Substitutions in a minibinder against a Mesorhizobium GIY-YIG protein

The target was a GIY-YIG domain-containing protein from Mesorhizobium.

Target sequence: MQRIRIALVCAQALATLRPMTGYAYMTASQKRGTIYIGVTNDLGRRMPEHKSGTGSRFTSRYGVQRLVWYEEFFDITDAIQREKSLKRWPRQWKIELIEKANPEWFELFRGTGW

Starting binder: SLSRNARELVEAFYRFIKREYRRLGNPGREGLRDLVEAALEGLTPAQRRFMRRYLAKNFDRLRDFVNQ

Folding the sequences together gives this model.
Amino acid sequence: MQRIRIALVCAQALATLRPMTGYAYMTASQKRGTIYIGVTNDLGRRMPEHKSGTGSRFTSRYGVQRLVWYEEFFDITDAIQREKSLKRWPRQWKIELIEKANPEWFELFRGTGW
Amino acid sequence: SLSRNARELVEAFYRFIKREYRRLGNPGREGLRDLVEAALEGLTPAQRRFMRRYLAKNFDRLRDFVNQ
């Protein structure tokens, strides 16, 4: 009982803090197509931006809009380091990373439920 | 170094722990550990994972803070 009370009041006391989540992600034009690598603290905001053509000039110009891979981090600085690392990877390594969990490069963004 | 948002979480959590530690009558080191474990259950899963890692390296700073 005391543990439950403490957990509830902790949640209430910290309720105004935003959840601290960062994402490194890859979008693609199609299966094994052009890959864009990005970082964001809010996939729910960022993916609609890419899909509506306001996300970046590159993704809108080349239709690189399908979310094919992501990794969640509590601290955005870790997501930034992952993004920097992935940008230096050979294309084949990025393909293998995507296909480990998403071999058909399906869209992973589920709309507004993020 | 901590990001701004990570620093804000640590500060808010530390202030909460200090307040509850005093409310419980300053129960000592084992009481502090029990309080921290209970409070961690109030965090989101992402916040909890971060805070466990942070406290694994910084528990003595929290202990000093609550005893100020």

All structures and binding effects described here came from computation, not measurement.

The first mutant combined N5->R, A6->Q and N26->E in the binder. N5 lay against target M20, A6 grazed target M20, F74 and D75, and N26 had no lasting contact. Per the model, the trio probably lowered affinity, so the starting design remained the incumbent, the best so far. The mutant could not be placed reliably, and no single substitution could be blamed.

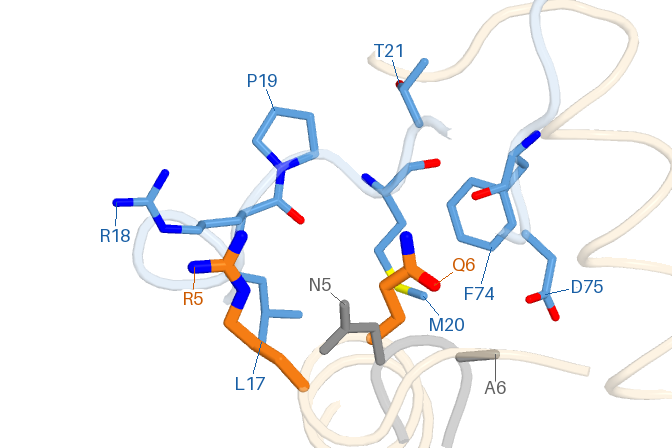
A6->Q and N5->R, overlaid on the earlier pose near target M20, F74 and D75, with old side chains gray, new ones orange and target residues blue. Only one of the repeated predictions is pictured each time, with dashes for its possible hydrogen bonds; the description keeps to bonds found in a majority of the models.

A46->V enlarged a helix 3 residue that skimmed target T21, E72 and F74. Relative to the incumbent, it left the predicted association about the same and was not kept. Valine rested against target E72, apparently to little benefit.

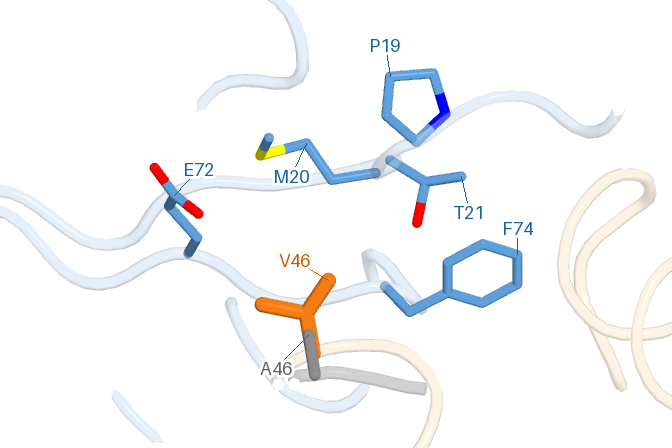
A46->V beside target T21, E72 and F74.

S3->Q, N5->Q and E41->K came together. Binder S3 hydrogen-bonded to target D75, N5 touched target M20, and helix 2 residue E41 brushed target R3 and A7. Here predicted binding fell, and the incumbent stood. No dependable pose emerged, though glutamine may have been too long to replace serine, or lysine unwelcome near an arginine.

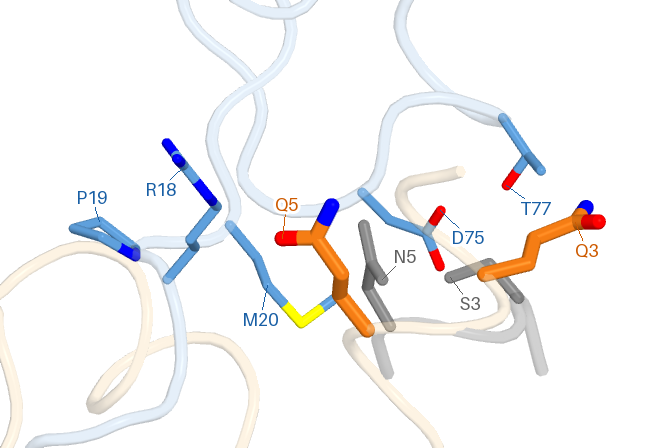
N5->Q and S3->Q, overlaid on the earlier pose near target M20, D75 and T77.

The next change was R23->E with A38->Y. Binder R23 sat near the like charge of target R5, and A38 nestled against target R3 and I6. The binder's modelled hold became looser, and the pair was dropped. The binding mode was uncertain, but crowding by tyrosine could have outweighed any relief of repulsion.

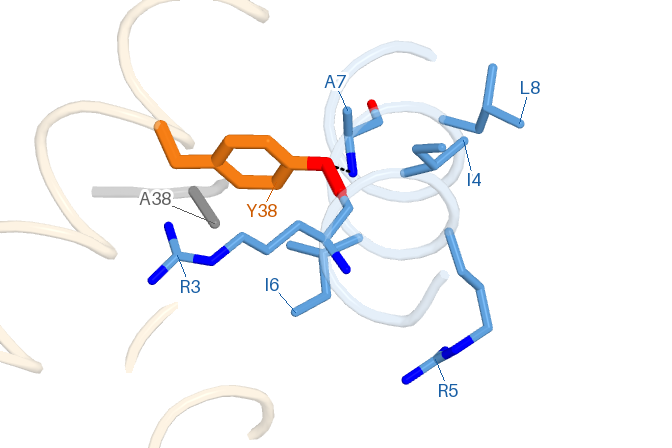
A38->Y beside target R3, I6 and A7.

L9->Q and F16->K altered helix 1, where L9 met target L17 and F74, and F16 covered target I6, V9, C10 and A13. Introduced into this binder, they impaired predicted binding and were discarded. No trustworthy complex resulted, plausibly because burying polar groups against nonpolar surface costs them their hydration.

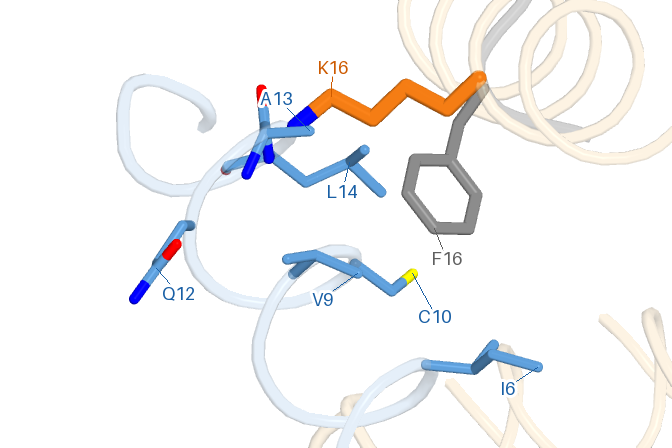
F16->K, overlaid on the earlier pose near target I6, V9, C10 and A13.

Another mutant carried A6->F, L9->F and D34->E. Binder A6 lay at the fringe of target M20, F74 and D75, L9 touched target L17 and F74, and D34 just reached target R3. Per the model, the set probably boosted affinity, and it became the incumbent. Both new rings met target F74, F9 also spanned target L14 and L17, and E34 touched target M1. Several neighboring contacts shifted. Fuller coverage of the hydrophobic patch was a likely cause, although the credit could not be divided.

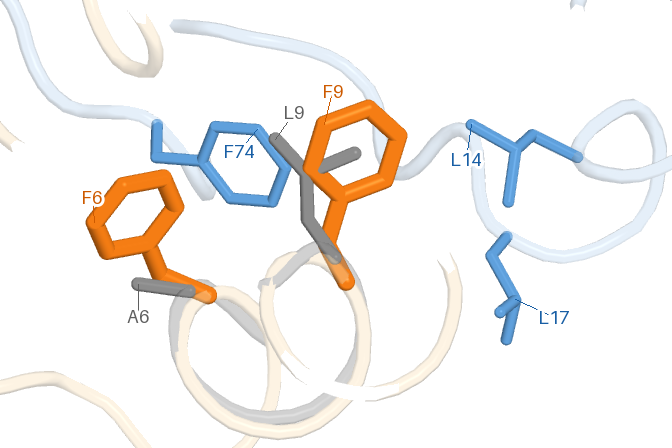
L9->F and A6->F beside target L14, L17 and F74, with the old binder overlaid on the new pose.

N5->R was then made alone, where the asparagine now hydrogen-bonded to target D75. Relative to the incumbent, it strengthened the predicted association and was kept. Arginine formed a salt bridge with target D75, hydrogen-bonded to the backbone of target R18 and lay along target M20 and F74. Binder Q47 also gained backbone hydrogen bonds. A long side chain with a charged tip apparently suited this mixed surface, something the first mutant's other substitutions or different background may have masked.

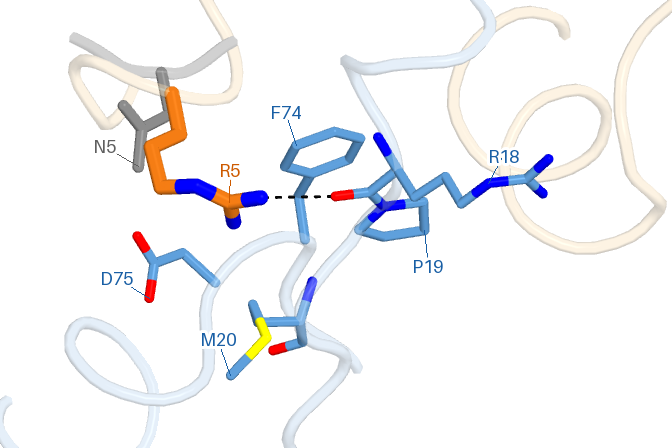
N5->R beside target R18, M20, F74 and D75.

F6->S and Q47->A followed. Binder F6 leaned on target F74, while Q47 hydrogen-bonded to the backbone of target L14 and L17. Here computed binding rose, and both were carried forward. S6 hydrogen-bonded to target D78, A47 touched target F74, and binder S3 engaged target D75 and T77, although binder F50 lost some contacts. The smaller side chains may have let the binder's N-terminus settle against the target's aspartates.

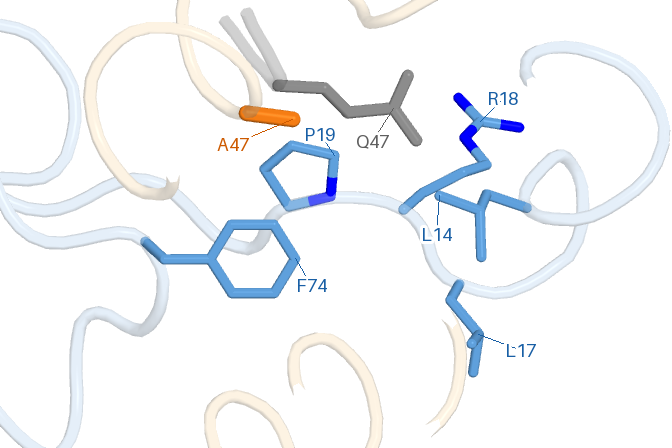
Q47->A beside target L14, L17 and F74.

F9->Y added a hydroxyl to the ring lying against target L14, L17 and F74. The predicted hold became far looser, and phenylalanine stayed. Tyrosine kept the same partners, but binder S3, R5 and L43 each lost contact with part of the target. The hydroxyl probably found no polar partner in this greasy site and disturbed the surrounding fit.

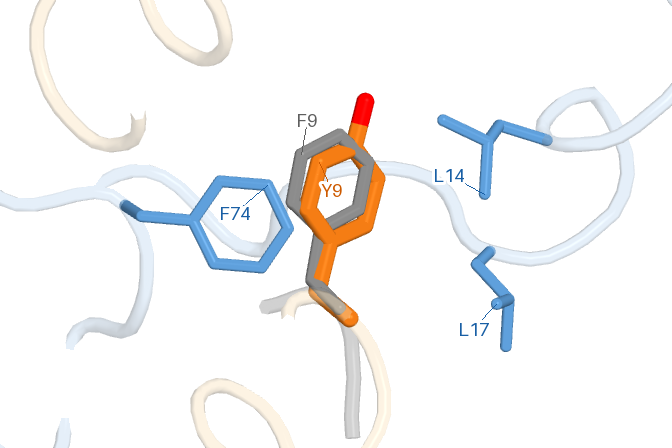
F9->Y beside target L14, L17 and F74.

R5->Y, F16->S and R53->H were combined. Binder R5 bridged target R18, M20, F74 and D75, F16 covered the patch around target V9, and R53 formed a salt bridge and a backbone hydrogen bond with target E72. Together they severely impaired modelled binding and were rejected. The pose was unresolved, but removing a large nonpolar anchor and positive charges near acidic residues offered several possible causes.

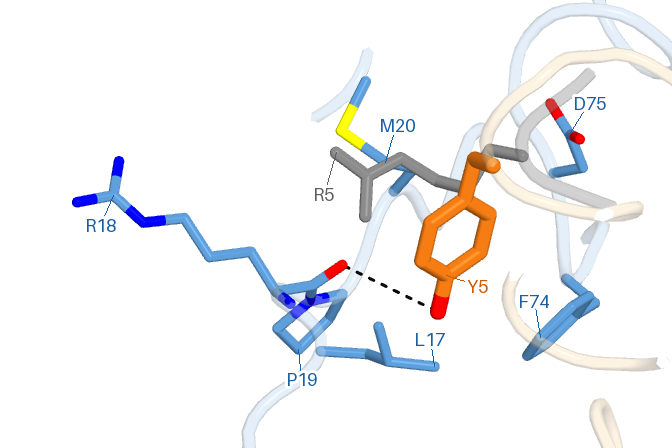
R5->Y beside target R18, M20, F74 and D75.

L35->A and E41->V altered helix 2, where L35 pressed against target I6 and E41 now formed a salt bridge with target R3. Per the model, the pair probably lowered affinity greatly, so the incumbent remained. A35 scarcely reached target I6, V41 touched target A7 instead of R3, and binder R53 lost its salt bridge. Reduced packing, lost charge pairing or both could have been responsible.

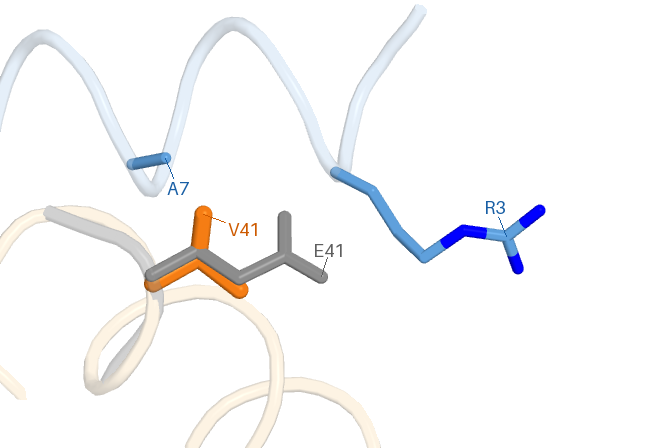
E41->V beside target R3 and A7.

F9->P, F16->H and L43->F came next. Binder F9 and F16 covered the hydrophobic stretch of the target's first helix, and loop residue L43 touched target C10 and L14. Relative to the incumbent, the set greatly weakened the predicted association and was set aside. The model found no convincing placement. Proline may have distorted helix 1, and histidine was a more polar ring than the one it replaced.

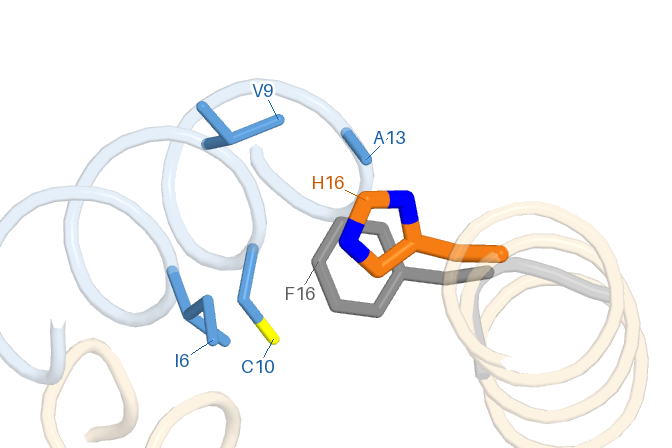
F16->H, overlaid on the earlier pose near target I6, V9, C10 and A13.

A46->V was tried again, with the alanine now touching target P19. Here it raised predicted binding and joined the incumbent. Valine reached target P19, T21 and E72, while binder R23 gained contact with target R5 and binder R53 lost its salt bridge. The intervening substitutions had perhaps positioned helix 3 so that a branched side chain could fill more space than it had earlier.

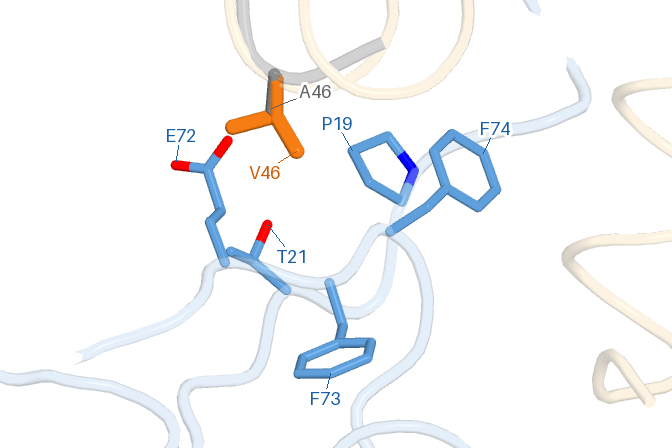
A46->V beside target P19, T21 and E72.

F13->V shrank a helix 1 residue that contacted target C10 and L14. The modelled hold was neither appreciably tighter nor looser, and F13 was retained. Valine touched only target L14, suggesting that a smaller hydrophobic group sufficed.

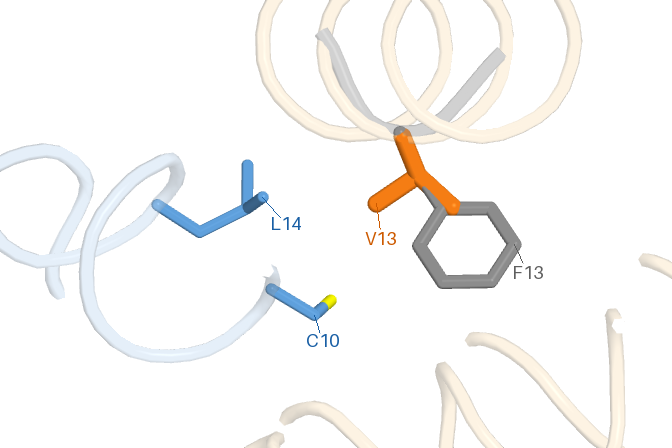
F13->V beside target C10 and L14.

F16->A, V46->N and R53->L formed the next mutant. Binder F16 covered target I6, V9, C10 and A13, V46 met target P19, T21 and E72, and R53 hydrogen-bonded to the backbone of target E72. In this binder they sharply impaired computed binding and were not adopted. A16 only grazed target C10 and A13, L53 made no stable contact, and binder F13 and L43 lost target C10. N46 kept its neighbors and hydrogen-bonded to target E72, but that apparently could not offset the losses.

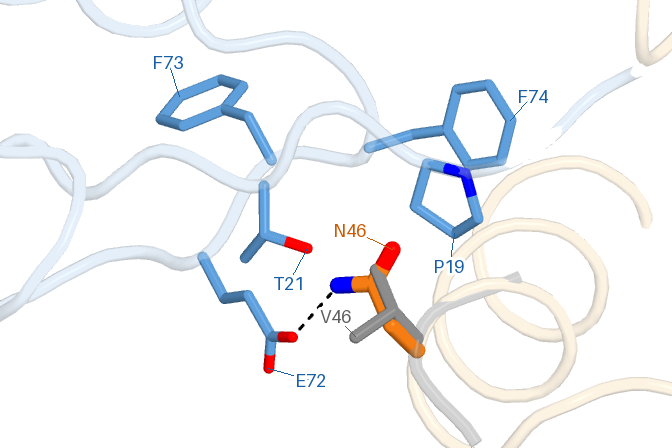
V46->N beside target P19, T21 and E72.

S3->N changed the N-terminal loop, where serine hydrogen-bonded to target D75 and D78 and touched target T77. Per the model, it probably lowered affinity greatly, and serine stayed. Asparagine hydrogen-bonded to target D75 and T77, and binder R5 regained a salt bridge with target D75, but positions 3 and 6 both lost their bonds to target D78. That network seemed to require serine's compact shape.

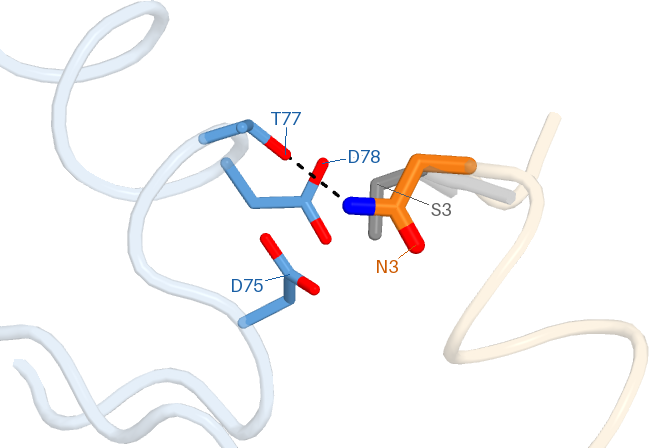
S3->N beside target D75, T77 and D78.

A39->V enlarged a helix 2 residue facing target C10. Relative to the incumbent, it weakened the predicted association and was rejected. Valine still touched target C10, but binder F13 lost target C10 and L14, and binder F16 lost target I6. The extra bulk probably wedged the surfaces apart.

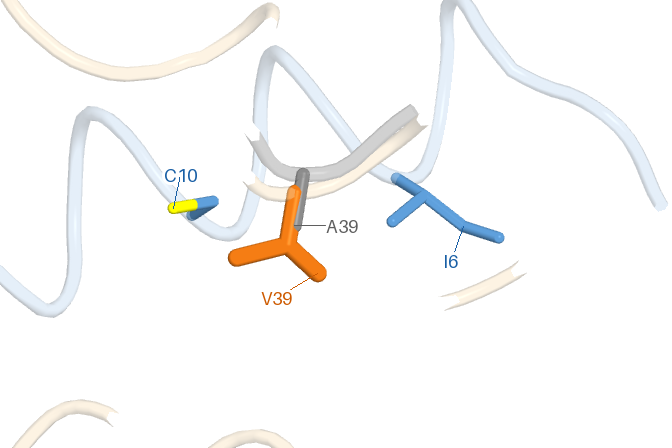
A39->V beside target I6 and C10.

The best design overall carried N5->R, A6->S, L9->F, D34->E, A46->V and Q47->A. It was predicted to bind far better than the starting design, with a confidently modelled interface.

Final binder: SLSRRSREFVEAFYRFIKREYRRLGNPGREGLRELVEAALEGLTPVARRFMRRYLAKNFDRLRDFVNQ

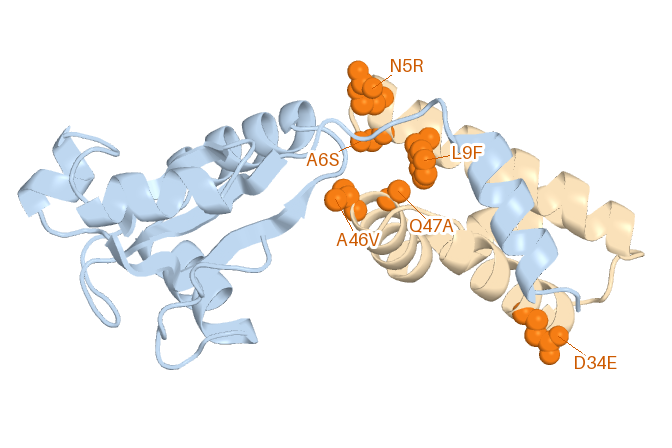
The final complex, with the target pale blue, the binder pale orange and side chains that differ from the start as orange spheres.

The predictions favored a hydrophobic core laid along the target's first helix and F74. Binder position 9 suited phenylalanine, against target L14, L17 and F74. F16 and L35 covered the region around target I6, and every mutant replacing either fared worse, though none isolated them. Position 13 tolerated a smaller hydrophobic residue, position 39 preferred alanine to valine, and valine at 46 helped only in the later background.

At the polar rim, the predictions favored serine at binder position 3 for target D75 and D78, and arginine at 5 for target D75 and the R18 backbone. Serine at 6 and alanine at 47 were favored as a pair, while binder R49 and R53 engaged target E72 without being tested alone. The features to avoid were polar groups in the core, even a single hydroxyl at position 9, and added bulk where the fit was already close, as at positions 3 and 39.